# Tuning a nanobody against a PqqD family protein

This site on a PqqD family protein from Mesorhizobium poses a mixed chemical problem. Its helices carry hydrophobic and charged side chains close together, beside a strand with polar backbone groups. A binder has to cover greasy surface while compensating any polar group it takes away from water.

Target sequence: MYYKIREPVLYTGLEKQSVLLNLDSGGYFSANSVGDSILSILMKRPSTVEELTHEITLEYAISREIAERDIQGFVKDLVEQGLLETVDGRDGS

Starting nanobody (VHH): QVQLVESGGGLVQAGGSLRLSCAASGSAYSFYLMGWYRQAPGKQRELVAAIYLGRPANYADSVKGRFTLSRDNAKNTVYLQMNSLKPEDTAVYYCNVESFLIYWGQGTQVTVSS

A model of the two together, with the target as the first chain:
Amino acid sequence: MYYKIREPVLYTGLEKQSVLLNLDSGGYFSANSVGDSILSILMKRPSTVEELTHEITLEYAISREIAERDIQGFVKDLVEQGLLETVDGRDGS
Amino acid sequence: QVQLVESGGGLVQAGGSLRLSCAASGSAYSFYLMGWYRQAPGKQRELVAAIYLGRPANYADSVKGRFTLSRDNAKNTVYLQMNSLKPEDTAVYYCNVESFLIYWGQGTQVTVSS
Repeated sequence: MYYKIREPVLYTGLEKQSVLLNLDSGGYFSANSVGDSILSILMKRPSTVEELTHEITLEYAISREIAERDIQGFVKDLVEQGLLETVDGRDGS
Repeated sequence: QVQLVESGGGLVQAGGSLRLSCAASGSAYSFYLMGWYRQAPGKQRELVAAIYLGRPANYADSVKGRFTLSRDNAKNTVYLQMNSLKPEDTAVYYCNVESFLIYWGQGTQVTVSS
């Protein structure tokens, strides 16, 4: 399962935080540094939970098991809030 | 949807105690940071206390020794025990929790009369 940031979502990264604005709903969200690390990866390419988990465990001292569970919950919540969508493959064609 | 339920505020005389609680619900993932900020009228919001998962609590200098922050990870709840309260502790206290996103409670009023 690949996740990507939806087109009508504006992302702006600050030094240690980021902001997401859903232009469809007007929803506004602030992400901390760990959340921004995940979102910056998704800005570059559609990614799986496994890929996001791998990158996060390289940057932060957190067990892979906890990171994977929490990232899975995170991307699910963001899909429900209209910030992410699922795609069948990385190219998203 | 993450939702925060704050409780425990109120009116108390100087020297008294209050216990604030904040329960986070609506998420299947861990909250890495839980804590409290406060804002008095005409002042900037300031950190009171915060605790990262698996680390000791961190406190503002003005509350060290008087306030104790603890968390119950099974309930996703953070508690602020406030002892030896002073009139300058009067403020709206906001629960703050973070996972990958930053969440704020609606605030609870604490008023300390002299």

All structures and binding outcomes here are computed, not measured. Numbering runs sequentially along each chain, not by an antibody scheme, and every mutation is in the binder.

## L to I at position 101

Q: What happens when this CDR3 leucine becomes its isomer?

A: Predicted affinity falls. Binder L101 rests against target F29, A31 and F74, while the variant cannot be placed reliably. Branching closer to the backbone may fit this spot less well.

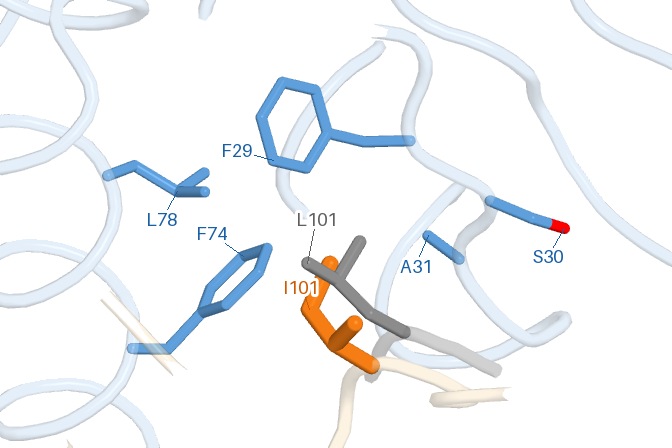
L to I at position 101, with the old side chain gray, the new one orange, and target residues including F29, A31 and F74 blue. These views use one predicted model apiece and draw its polar contacts as dashes; the discussion ignores those that don't recur across predictions.

## G to E at position 26 and F to W at position 100

Q: How does an acid in CDR1 fare alongside a larger ring in CDR3?

A: The predicted effect is negative. Binder G26 only grazes target D77, but F100 nestles among target V34, G35, I38, D70, I71 and F74. The variant's placement is uncertain. Charge repulsion, an oversized ring or both could be responsible.

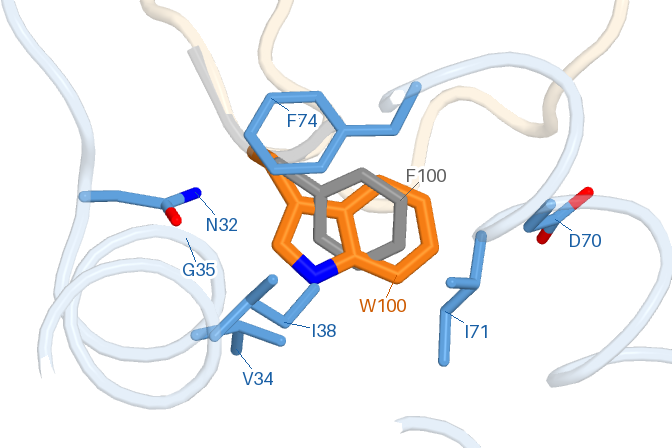
F to W at position 100, with target V34, I38, I71 and F74.

## G to T at position 26 and S to D at position 99

Q: What follows from threonine in CDR1 and aspartate in CDR3?

A: Predicted affinity is lower. Binder G26 makes little contact, and S99 has a backbone hydrogen bond to target N32. With no dependable model of the variant, these contacts do not explain the loss.

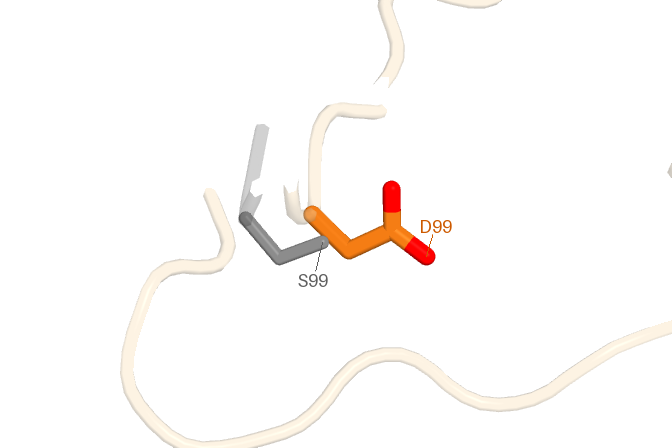
S to D at position 99, with no target residue near enough to draw.

## F to L at position 100

Q: What does a smaller hydrophobic side chain do here in CDR3?

A: The variant is inferior by the score. Binder F100 lies in the hydrophobic patch around target V34, I38, I71 and F74. Leucine probably fills that space less completely, though its placement is unresolved.

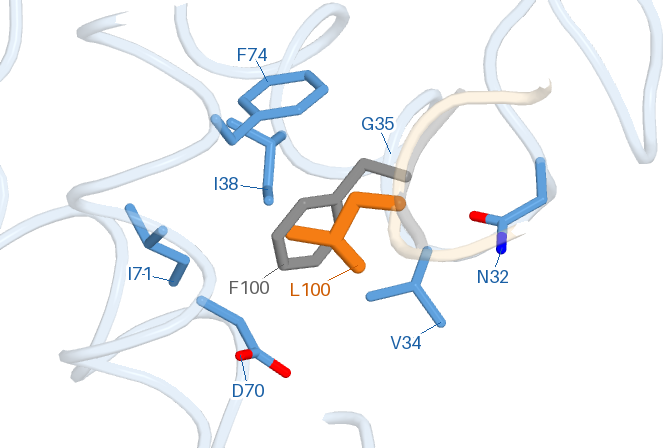
F to L at position 100, with target V34, I38, I71 and F74.

## S to H at position 27 and Y to R at position 29

Q: How do histidine and arginine perform together in CDR1?

A: Predicted affinity rises, and both mutations are carried forward. Binder S27 has no steady contact, whereas H27 lies against target G73, K76, D77 and E80 and hydrogen-bonds to E80. Binder Y29 touches target D70, G73, F74 and D77, with a hydrogen bond to D77. R29 keeps the D70 contact and forms a salt bridge with D77. Both new residues plausibly suit this acidic helix face, but their contributions cannot be separated here.

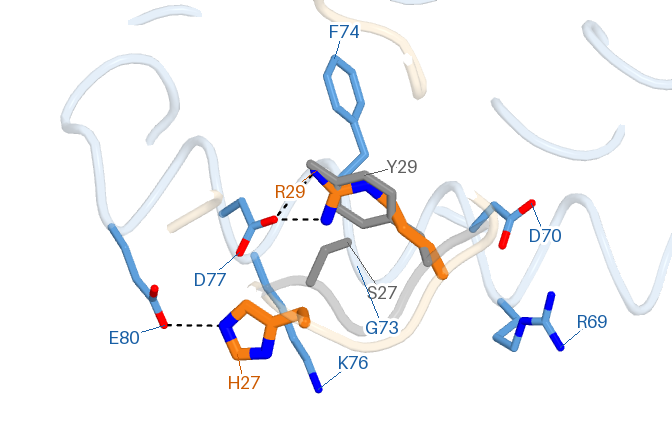
S to H at position 27 and Y to R at position 29, with target D70, G73, D77 and E80.

## G to H at position 26 and A to R at position 28

Q: What comes of another histidine and arginine in CDR1?

A: Predicted affinity is lower than for the best design so far. Binder G26 brushes target D77, and A28 brushes target R69 and G73. The variant has no reliable placement. Added bulk, or repulsion between the new arginine and target R69, may be the cause.

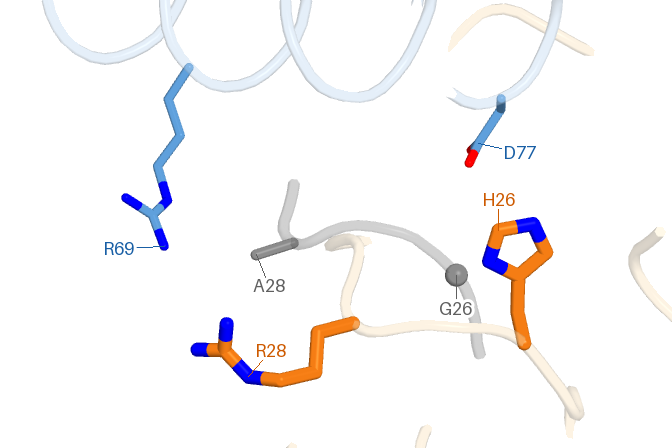
G to H at position 26 and A to R at position 28, with target R69 and D77.

## L to S at position 101

Q: What happens when this CDR3 side chain becomes small and polar?

A: The predicted effect is positive, and serine is kept. Of leucine's contacts with target F29, A31 and F74, only F29 remains. Elsewhere, binder Y103 gains a hydrogen bond to target D77, binder I102 reaches target Q17, and binder A28 settles against target R69. Binder H27 loses its packing with target G73 and D77, as does binder F100 with target G35. A smaller residue may let the loops settle more favorably overall.

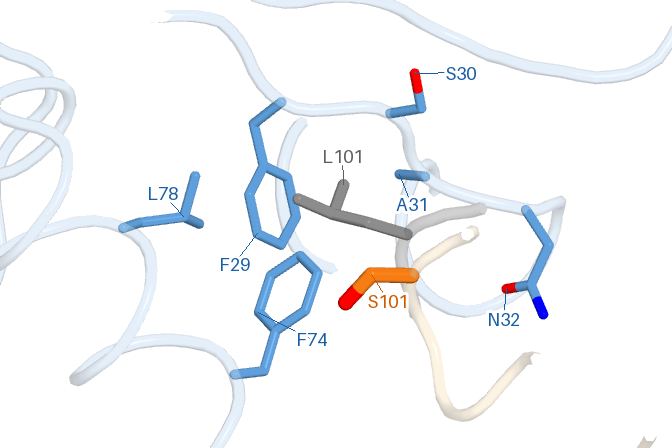
L to S at position 101, with target F29, A31 and F74.

## F to N at position 100

Q: How does an amide compare with the aromatic ring in CDR3?

A: Predicted affinity falls sharply. Binder F100 now contacts target V34, I38, I62, D70, I71 and F74, and the variant yields no trustworthy complex. A short polar side chain is presumably a poor match for these mostly hydrophobic neighbors.

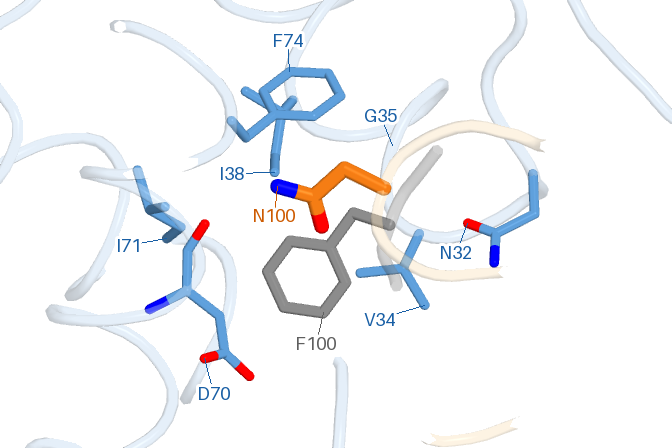
F to N at position 100, laid onto the earlier design's pose, with target V34, I38, I71 and F74.

## R to D at position 29

Q: What does reversing this CDR1 charge do?

A: The predicted effect is strongly negative. Binder R29 lies along target D70 and G73 and pairs with D77. The variant's position is uncertain, but aspartate cannot make that salt bridge and would probably repel both target acids.

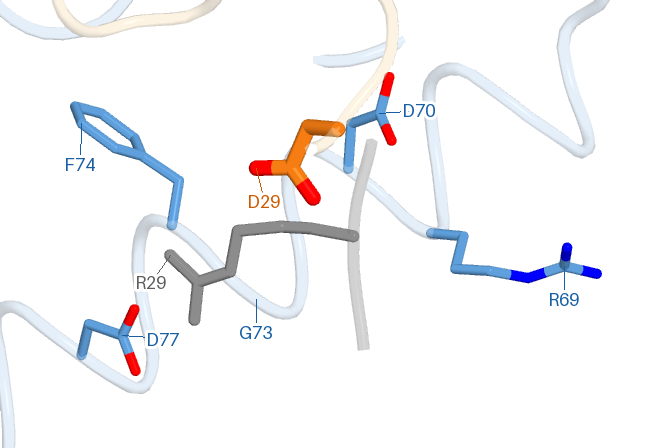
R to D at position 29, with target D70, G73 and D77.

## Y to S at position 32 and F to P at position 100

Q: What if CDR1 and CDR3 each exchange an aromatic residue?

A: The variant is far inferior by the score. Binder Y32 hydrogen-bonds to target D70, and binder F100 adds a backbone-to-backbone bond with target N32 to its packing. No clear arrangement emerges for the variant. Serine may be too short, while proline lacks both the aromatic ring and a backbone NH.

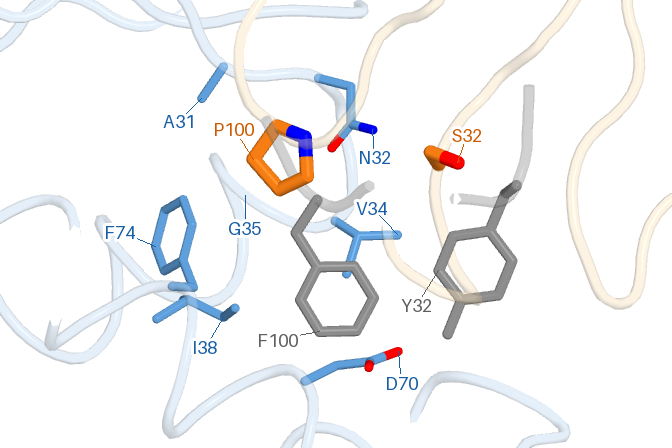
Y to S at position 32 and F to P at position 100, with target N32, V34, D70 and F74.

## R to Y at position 29 and S to T at position 30

Q: How does the original CDR1 tyrosine fare with threonine beside it?

A: Predicted affinity is much lower. Tyrosine still touches target D70 but loses the G73 contact and the D77 salt bridge. Threonine keeps serine's hydrogen bonds to target D70 but not to R69. Binder H27 switches its hydrogen bond from target E80 to D77, and binder A28 stops packing against target R69. Either mutation could drive the loss.

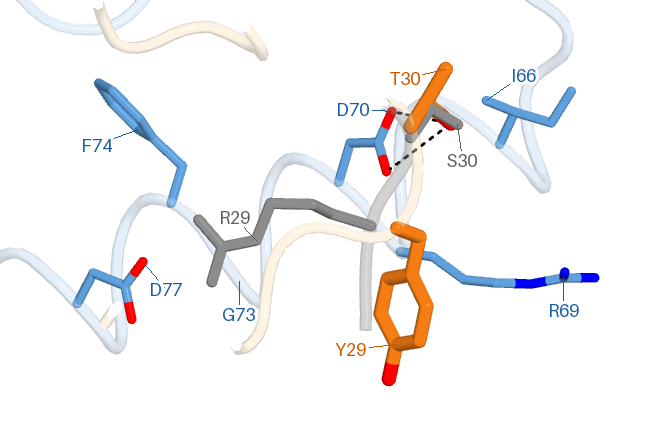
R to Y at position 29 and S to T at position 30, with target R69, D70 and D77.

## F to L at position 100, with binder H27, R29 and S101

Q: What does leucine do in this changed background?

A: Predicted affinity falls steeply. Leucine retains the backbone bond to target N32 and contacts with V34, D70, I71 and F74, but misses I38 and I62. Binder Q1 also loses its packing against target Q81. The ring's longer reach into the patch appears to matter.

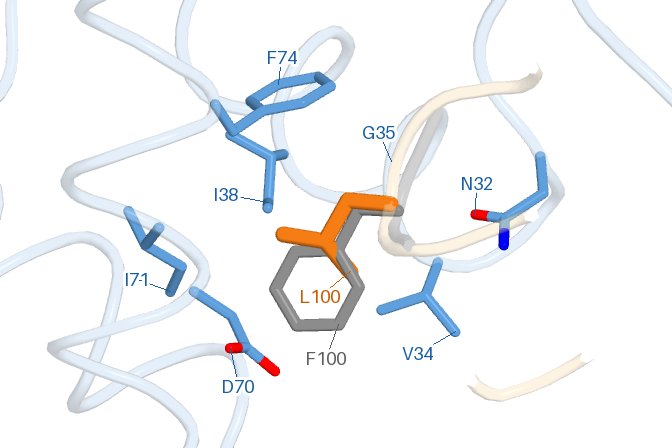
F to L at position 100, with target N32, V34, I38 and F74.

## R to S at position 29

Q: What is the effect of a short, neutral, polar residue here in CDR1?

A: The predicted effect is strongly negative. The complex is not modelled reliably, but serine has neither the length nor the charge to reproduce arginine's salt bridge with target D77.

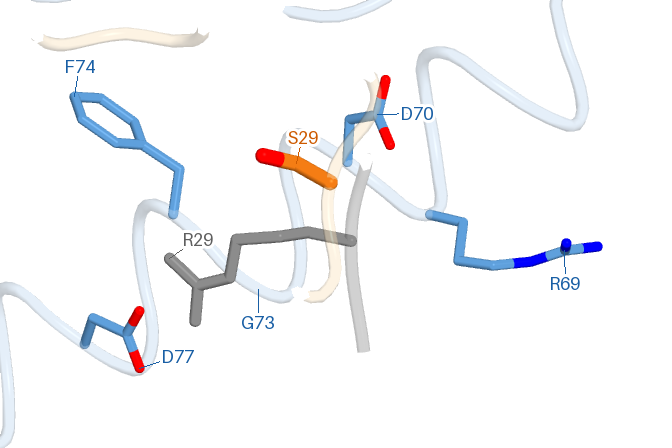
R to S at position 29, with target D70, G73 and D77.

## R to A at position 29

Q: How does a plain methyl group fare at the same position?

A: Predicted affinity is far lower, and the variant's placement is uncertain. Alanine adds no negative charge, so repulsion alone cannot explain the results at this position. Losing arginine's pairing with target D77 is the likelier common cause.

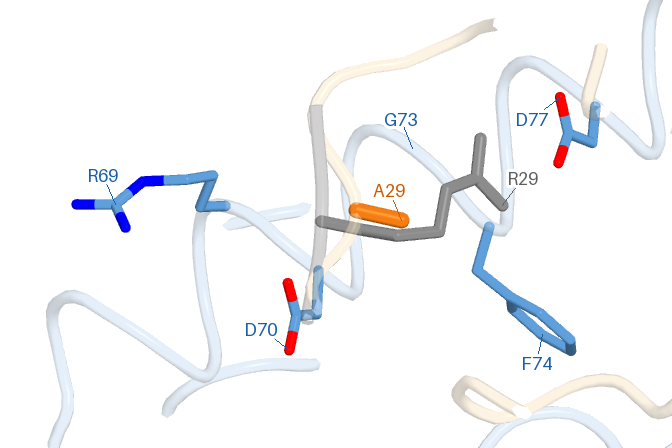
R to A at position 29, with target D70, G73 and D77.

## S to E at position 30 and Y to S at position 32

Q: What follows from glutamate and serine at these CDR1 positions?

A: This variant is far inferior by the score. Binder S30 hydrogen-bonds to target R69 and D70, and binder Y32 also bonds to D70. Without a dependable new structure, one can only infer that glutamate may repel D70 or that serine may fall short of it.

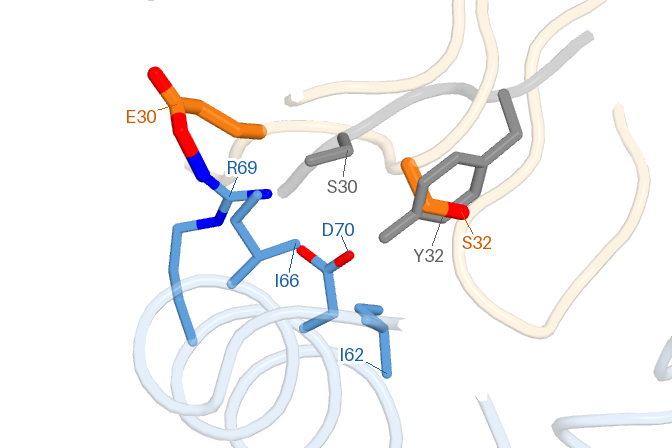
S to E at position 30 and Y to S at position 32, with target I62, R69 and D70.

## S to L at position 30 and E to Q at position 98

Q: What do a hydrophobic residue in CDR1 and a neutral amide in CDR3 bring?

A: Predicted affinity falls a long way, with no settled model of the complex. Leucine lacks the hydroxyl that binder S30 offers target R69 and D70. Glutamine could in principle keep binder E98's hydrogen bond to target N32, but neither mutation is tested alone.

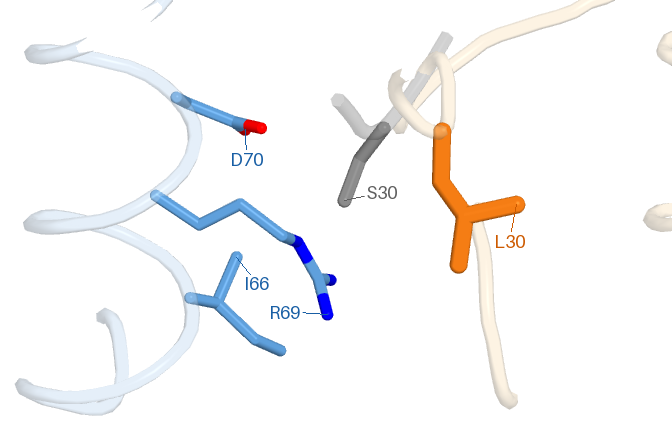
S to L at position 30, with target I66, R69 and D70.

## A to D at position 28 and S to G at position 101

Q: How does an acid in CDR1 fare with glycine in CDR3?

A: Predicted affinity is higher, making this the best design so far. Binder A28 and S101 rest against target R69 and F29 respectively. D28 only skims R69, and G101 lightly meets target F29, S30, A31 and F74. Meanwhile, binder Y32 gains packing with target D70, and binder Y103 with target F29. Glycine may make room for Y103, and aspartate may complement R69's charge, but neither can be credited alone.

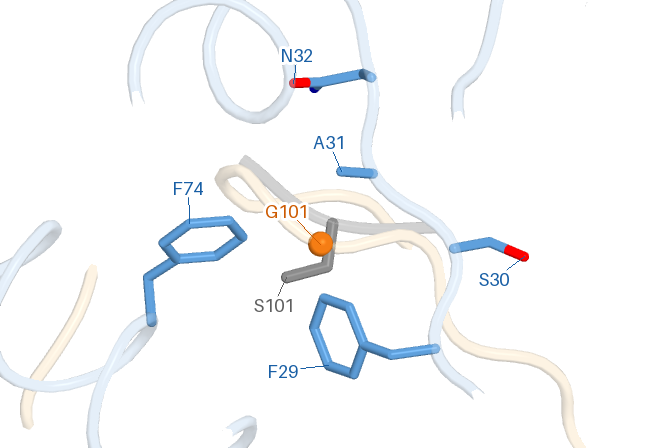
S to G at position 101, with target F29, S30, A31 and F74.

## G to P at position 101

Q: What does stiffening CDR3 at this point do?

A: The predicted effect is strongly negative. Binder G101 makes only light contact, but its neighbors F100 and I102 form backbone bonds with target N32 and S30. Proline may distort that stretch, although the model is too uncertain to show it.

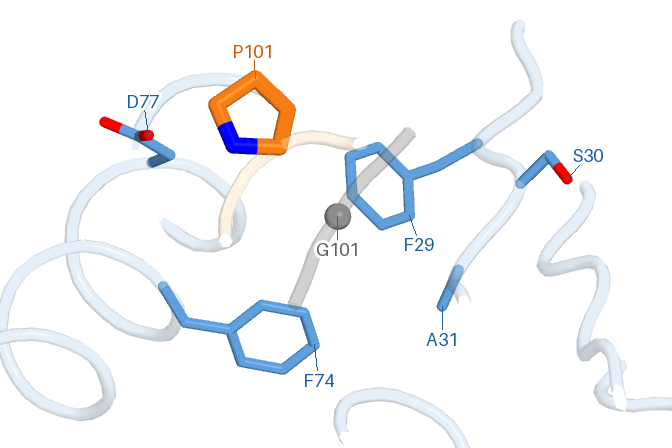
G to P at position 101, with target F29, S30, A31 and F74.

## R to Y at position 29 and S to T at position 30, with binder D28 and G101

Q: How does this CDR1 pair perform in the new background?

A: Predicted affinity is lower, by a smaller margin than before. Tyrosine keeps contact with target D70 and G73 but loses arginine's D77 salt bridge and its hydrogen bond to the G73 backbone. Threonine again bonds to target D70 but not R69. Binder H27 gains contact with target D77, which apparently does not compensate. Binder Q1 also loses its bond to target Q81, and binder Y32 its packing with target D70.

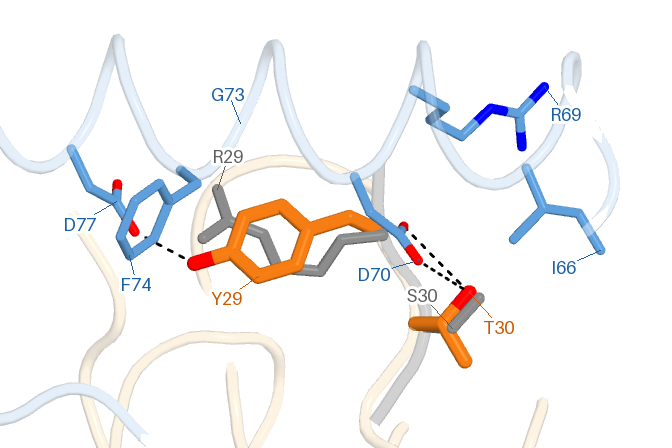
R to Y at position 29 and S to T at position 30, with target R69, D70, G73 and D77.

## The overall best design

The best design carries S to H at position 27, A to D at position 28, Y to R at position 29 and, by way of serine, L to G at position 101. Its predicted affinity is much higher than the starting design's, and its interface is modelled with confidence.

Final sequence: QVQLVESGGGLVQAGGSLRLSCAASGHDRSFYLMGWYRQAPGKQRELVAAIYLGRPANYADSVKGRFTLSRDNAKNTVYLQMNSLKPEDTAVYYCNVESFGIYWGQGTQVTVSS

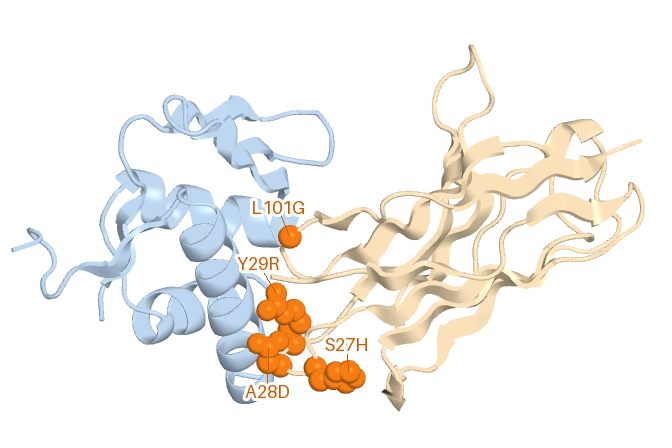
The whole final complex, with the target pale blue, the binder pale orange and side chains that differ from the start as orange spheres.

## What this target wants from a binder

In CDR3, the predictions favor phenylalanine at position 100, reaching target V34, I38, I62, I71 and F74. Backbone bonds from binder S99, F100 and I102 hold the loop against target N32 and S30. Binder E98 also bonds to target N32, and binder Y103 meets target F29 and D77. Position 101 does best small and flexible, even at the cost of its own contacts.

In CDR1, the predictions favor arginine at position 29, paired with target D77. They also favor keeping serine at position 30 and tyrosine at position 32 as hydrogen-bond partners for target D70, though these two are only ever changed alongside another mutation. Binder H27 and D28 arrive in favorable pairs, so their individual value is unknown.

The predictions argue against smaller or polar residues at position 100, isoleucine or proline at position 101, and giving up the positive charge at position 29. Every variant that replaces binder G26 also fares worse, as does the one with tryptophan at position 100, but a second mutation clouds each of those results.